The target was glutaredoxin from a Myxococcales bacterium.

Target sequence: MSDAVETLAALFFETGKAHHEAFIATDGADPDWPIWYAAHVHAPIAKLLEGDHTRTELVVAFVDAAAEHEARAPDEPWAEFYAKYFCERYVCEPDESLALYYTPTCPFCIRVLRVIEQLGIDVELRNVWADDQYRAELVEARGRATVPVLRCTSRERDRWMPESADIIRYLGERFETASNSAEKTVS

Starting minibinder: GSKYSKEEKIALVMRIMEKIEEAGLSLEDPEAWVRILEDNPEEKEAIIEYFREHGEFYGYDDILEELES

Every structure and every effect on binding described here was computed rather than measured.

## Mutant 1: V13Y+W33M+Y58Q

V13Y+W33M+Y58Q was predicted to engage the target less strongly than the starting design, which remained the current lead. Binder V13 in helix 1 had rested on target P107, and W33 in helix 2 on target F108, while Y58 in helix 3 grazed target T146. The mutant could not be placed reliably on the target, leaving the cause unclear.

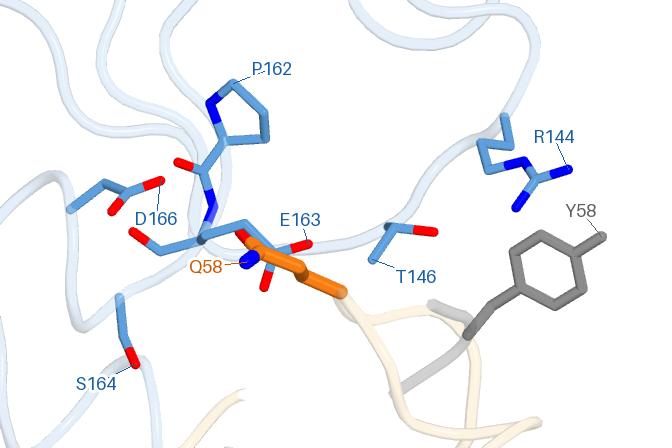
Y58Q laid onto the earlier design's pose near target R144, T146 and E163, with the old side chain gray, the new one orange and target residues blue. These views use one predicted model apiece and draw its polar contacts as dashes; the text follows the consensus of the predictions, so the two can differ.

## Mutant 2: M14Q+Y50A+F57V+Y60F

M14Q+Y50A+F57V+Y60F was expected to weaken the complex and was dropped. Binder M14 had lain against target P107, I110 and R111, and binder Y50 had hydrogen-bonded to the backbone of target T105. Polar glutamine may suit that largely greasy patch poorly, but there was no trustworthy model of the complex to check.

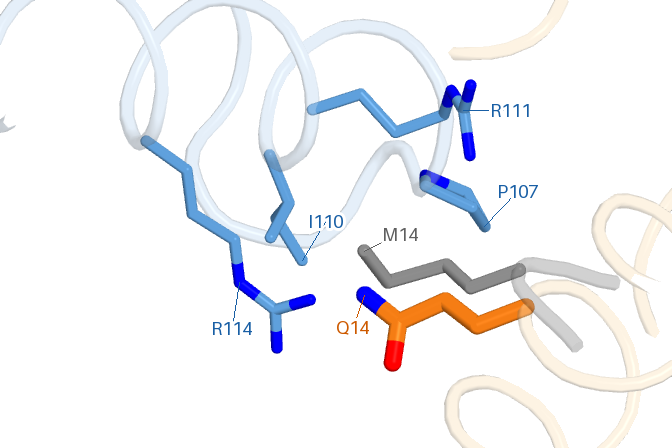
M14Q beside target P107, I110, R111 and R114.

## Mutant 3: F57Y+Y60L

The modelled interface of F57Y+Y60L was about as good as that of the current lead, which stayed in place. Binder position 57 gained a backbone hydrogen bond with target V147, and Y58 picked up target P107. Leucine at loop position 60 touched target F108 as tyrosine had, suggesting that this contact did not require a ring.

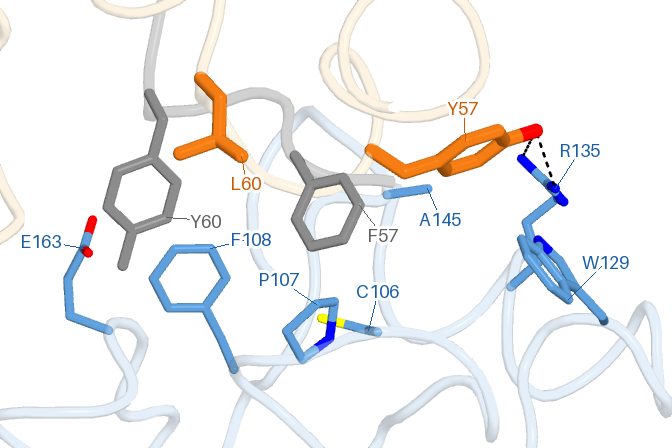
F57Y+Y60L with target C106, P107, F108 and W129.

## Mutant 4: K6F+M14L+F57H+D61E

K6F+M14L+F57H+D61E brought a predicted affinity gain and became the current lead. In binder helix 4, E61 formed a salt bridge with target R144 that the shorter aspartate had lacked. Binder F6 and L14 kept their predecessors' contacts, and H57 only brushed the target. The salt bridge was a plausible contributor, though it was not tested alone.

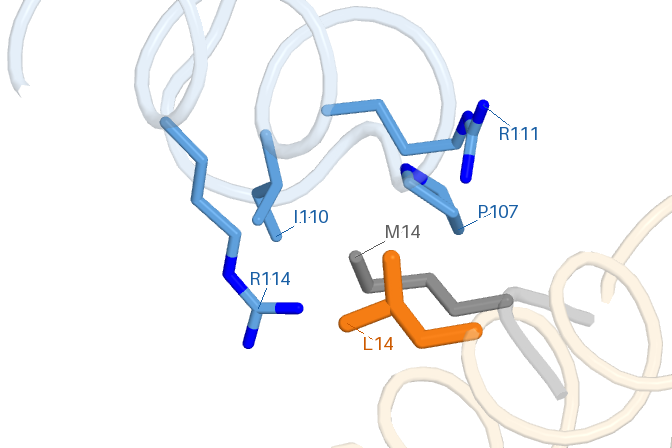
M14L against target P107, I110 and R111.

## Mutant 5: F6T+Y60F

Predicted affinity for F6T+Y60F was lower than for the current lead, so neither mutation was kept. Binder F6 had leaned on target T105, and Y60 on target F108. One lost its ring and the other its hydroxyl, but the mutant's placement was too uncertain to show which mattered.

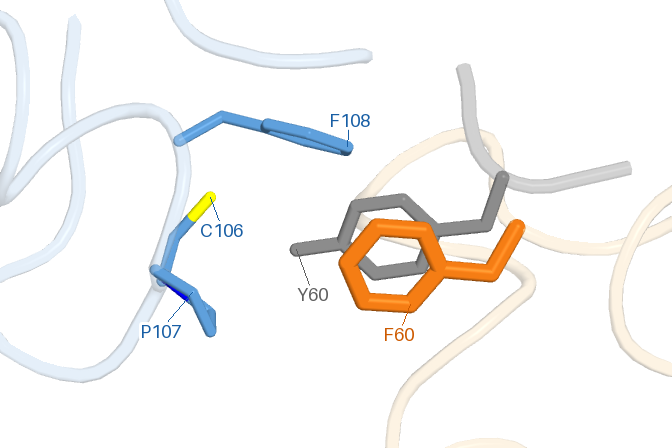
Y60F near target C106, P107 and F108.

## Mutant 6: M17I+H57I

M17I+H57I was modelled as engaging the target about as strongly as the current lead and was not adopted. In binder helix 1, I17 retained target F108 and R111 but gave up P107, while binder I57 found target W129. The loss and gain may have offset each other.

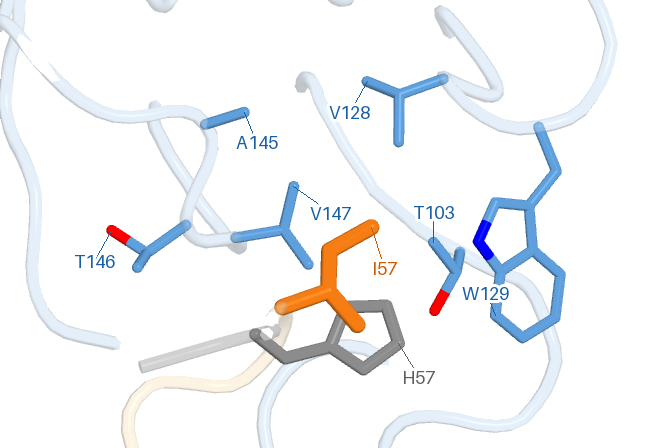
H57I among target W129, T146 and V147.

## Mutant 7: M17Q+Y58E

M17Q+Y58E was expected to loosen the complex and was discarded. Binder M17 had spanned target P107, F108 and R111, and Y58 had rested on target T146. Making both more polar may have cost useful packing, although no dependable bound arrangement emerged.

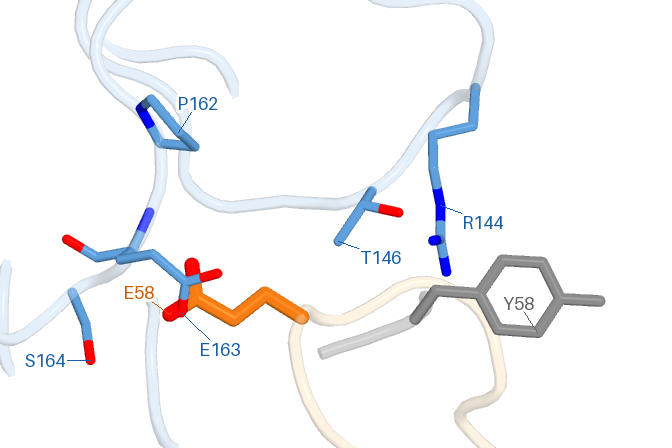
Y58E laid onto the earlier design's pose near target R144, T146 and E163.

## Mutant 8: L27V+E38K+Y60K

The computed interface of L27V+E38K+Y60K was far better, making it the current lead. Binder K60 still lay against target F108 and added a salt bridge to target E163. Lysine suits such a spot because its hydrocarbon stem can cover a ring while its charged tip reaches an acid.

Nearby, binder H57 gained a backbone hydrogen bond with target V147, and Y58 shifted from target T146 onto C106 and P107. Binder V27 made only glancing contact and K38 nothing steady, so the changes around position 60 seemed the likeliest explanation, though none was isolated.

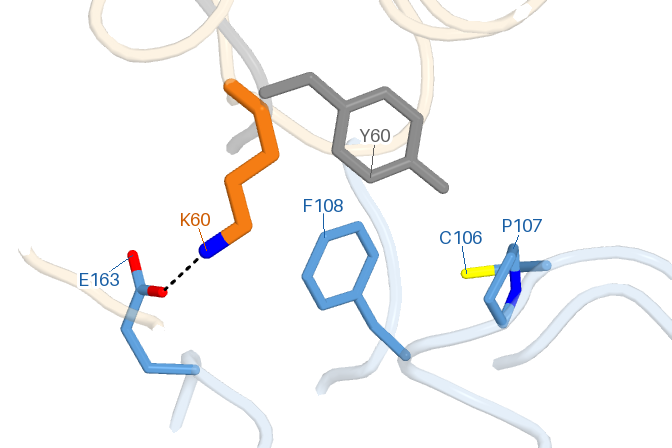
Y60K with target F108 and E163.

## Mutant 9: V13I+H54F

V13I+H54F gave a gain in predicted affinity and took over as the current lead. Binder I13 sat on target P107 as valine had, perhaps filling the space better with its extra carbon. Binder position 54 had no stable contact before or after, so the contacts did not really explain the gain.

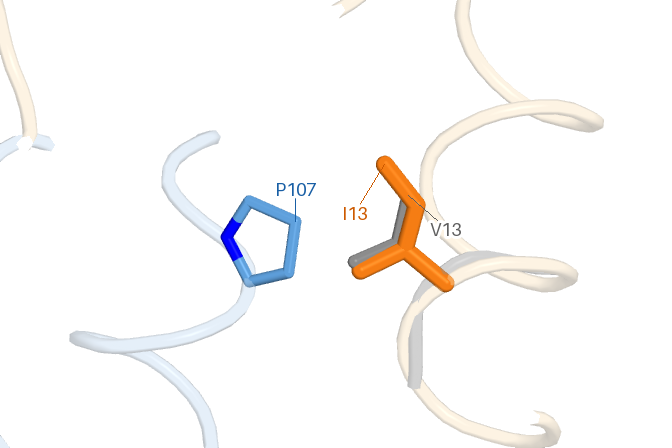
V13I next to target P107.

## Mutant 10: Y58A+G59K+K60M

Computed affinity for Y58A+G59K+K60M was far below that of the current lead, which stood. Binder Y58 had covered target C106, P107, F108 and V147, whereas alanine merely grazed T146. Binder K59 took over the salt bridge to target E163, and M60 covered much of the tyrosine's patch, but binder L14, F51 and E56 each lost a contact. Handing these jobs to neighbours apparently did not reproduce the fit.

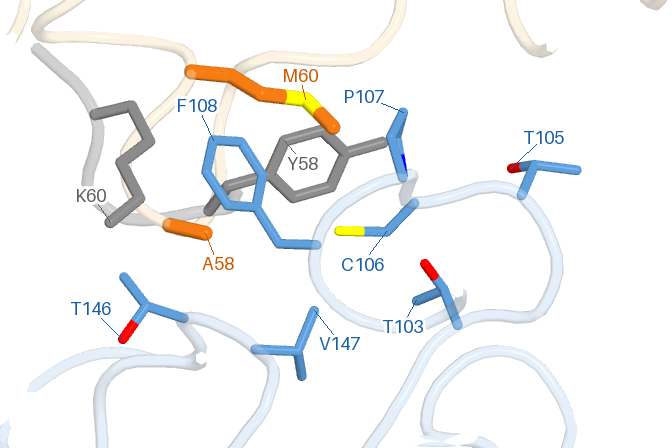
Y58A+K60M around target C106, P107, F108 and V147.

## Mutant 11: I13F+E21R+F51H

I13F+E21R+F51H was predicted to engage the target much less strongly and was rejected. Binder E21 had formed a salt bridge with target R111, which arginine would be expected to repel. The other mutations put more bulk beside target P107 and a more polar ring beside F108. Without a reliable placement, all three remained suspects.

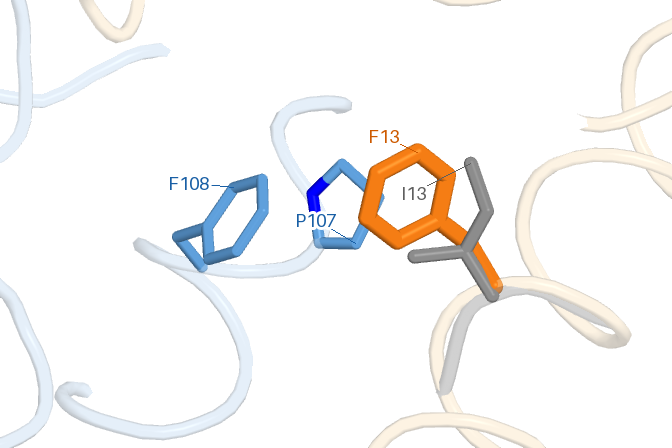
I13F laid onto the earlier design's pose beside target P107 and F108.

## Mutant 12: L14K+E28D

L14K+E28D was expected to weaken the complex and was set aside. Binder position 14 traded its packing on target P107, I110 and R111 for a positive charge near target R114. That probably outweighed the hydrogen bonds that binder loop residue D28 gained with target S164 and A165.

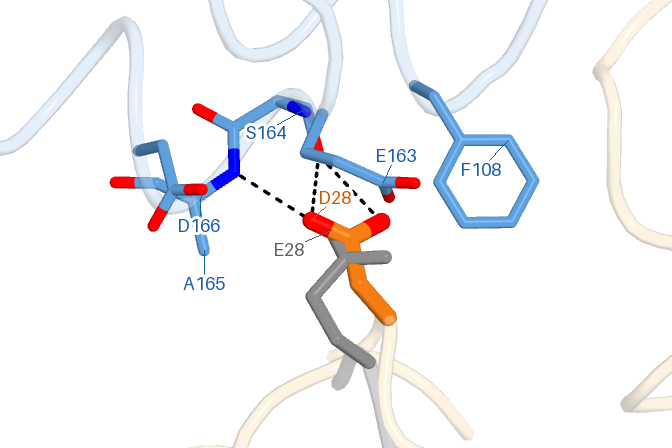
E28D near target E163, S164 and A165.

## Mutant 13: I13L+L14F

The modelled interface of I13L+L14F was far worse, leaving the current lead unchanged. Binder L13 still met target P107, while F14 exchanged target R111 for R114, and binder I10 lost target T105. These modest changes did not fully explain so large a drop, but they hinted at a shape-sensitive fit along helix 1.

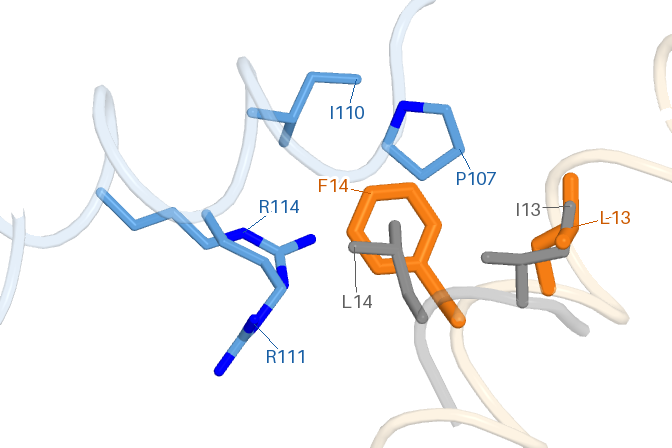
I13L+L14F facing target P107, I110, R111 and R114.

## Mutant 14: M17L+E28Y+H57M+Y58L

M17L+E28Y+H57M+Y58L showed a predicted affinity loss and was not retained. Binder Y28 added hydrogen bonds to target D166, and M57 reached target W129. However, binder L17 lost target P107, and L58 kept only target F108 from the tyrosine's broad footprint. The new contacts apparently could not compensate for thinner packing at the centre.

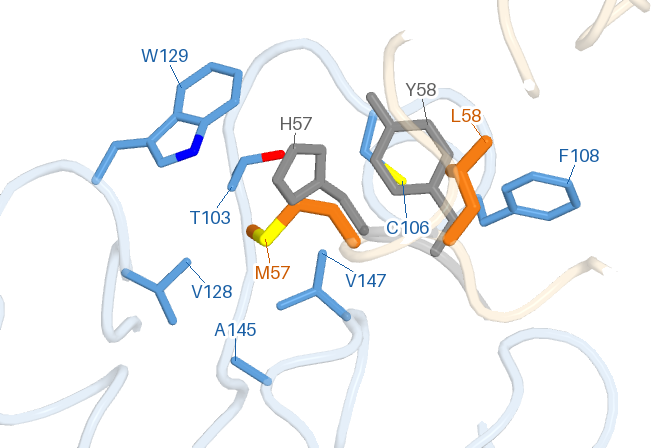
H57M+Y58L with target C106, F108, W129 and V147.

## Mutant 15: E56K+Y58I+G59S+E61A

Against the current lead, E56K+Y58I+G59S+E61A had much lower predicted affinity and was dropped. Binder I58 no longer reached target P107 or V147, and binder positions 56 and 61 lost a backbone hydrogen bond and a salt bridge, respectively, to target R144. A new hydrogen bond from binder S59 to that arginine seemed a poor exchange.

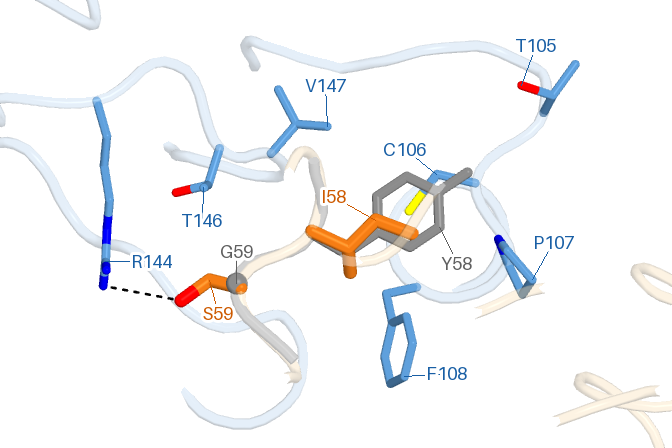
Y58I+G59S near target C106, F108, R144 and T146.

## Mutant 16: E21D+E28Y+E61L

E21D+E28Y+E61L was computed to engage the target far more weakly and was not kept. Binder D21 preserved the salt bridge to target R111, and Y28 hydrogen-bonded to target S164 and A165. But binder L61 could not pair with target R144, and E56 lost its bond there too, making the release of that arginine a plausible cause.

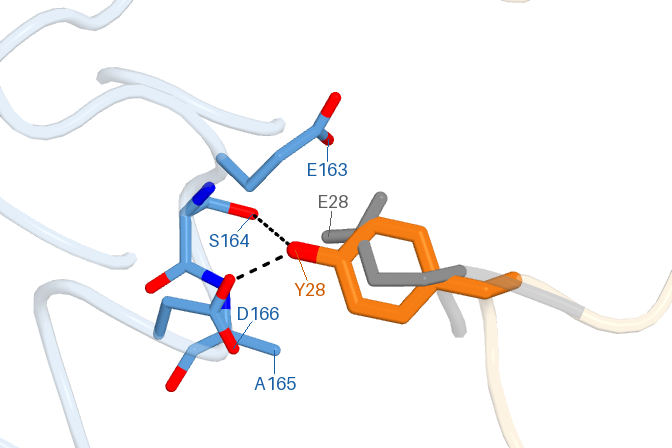
E28Y beside target E163, S164 and A165.

## Mutant 17: K19E+E21D+Y50H

K19E+E21D+Y50H was expected to strengthen the complex and became the current lead. Binder D21 held the salt bridge to target R111, while E19 made no lasting contact. Binder H50 gave up the tyrosine's contacts with target T105 and P107, and some packing disappeared elsewhere. The contacts did not account for this improvement.

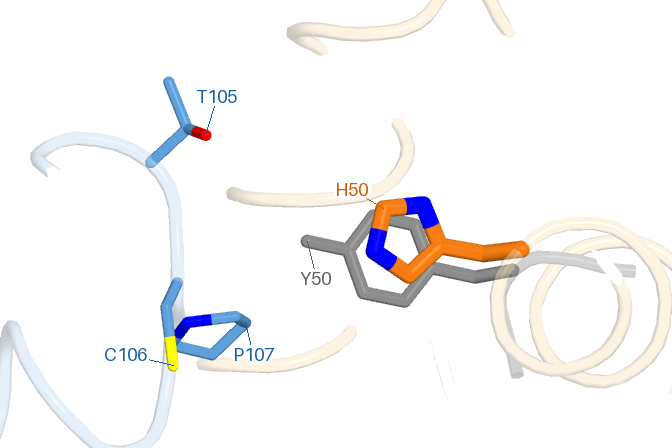
Y50H near target T105, C106 and P107.

## The final design

Mutant 17 was the best overall, with a predicted interface far better than the starting design's. It carried K6F+V13I+M14L+K19E+E21D+L27V+E38K+Y50H+H54F+F57H+Y60K+D61E.

Final sequence: GSKYSFEEKIALILRIMEEIDEAGLSVEDPEAWVRILKDNPEEKEAIIEHFREFGEHYGKEDILEELES

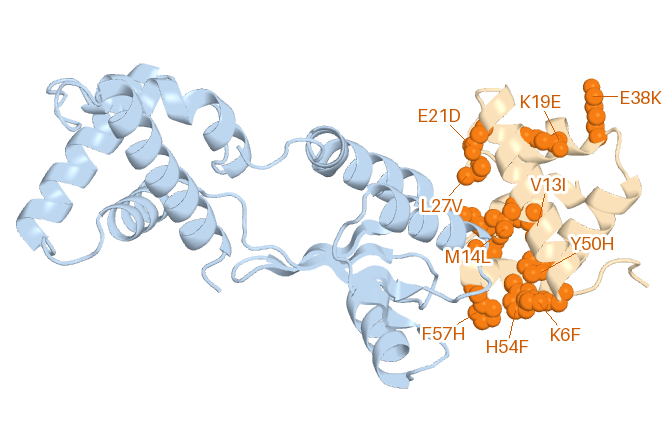
The final complex, with the target pale blue, the binder pale orange and side chains that differ from the start as orange spheres.

## What this target wants

The predictions favored a close hydrophobic cover over target P107 and F108. Binder I10, I13, L14 and M17 supplied medium-sized nonpolar side chains, while W33, F51 and Y58 supplied rings. Every mutant that replaced Y58 fared worse, although each also carried other mutations.

Around that core, they favored complementary charges: an acid at binder position 21 for target R111, lysine at 60 for target E163, and glutamate at 61 for target R144. Binder position 57 appeared more forgiving, perhaps because its hydrogen bond to target V147 used the backbone.

The choices to avoid, all inferred from combined mutations, were aromatic bulk at binder positions 13 and 14, polar or charged residues at 14 and 17, smaller side chains at 58, and loss of the acids at 21 and 61.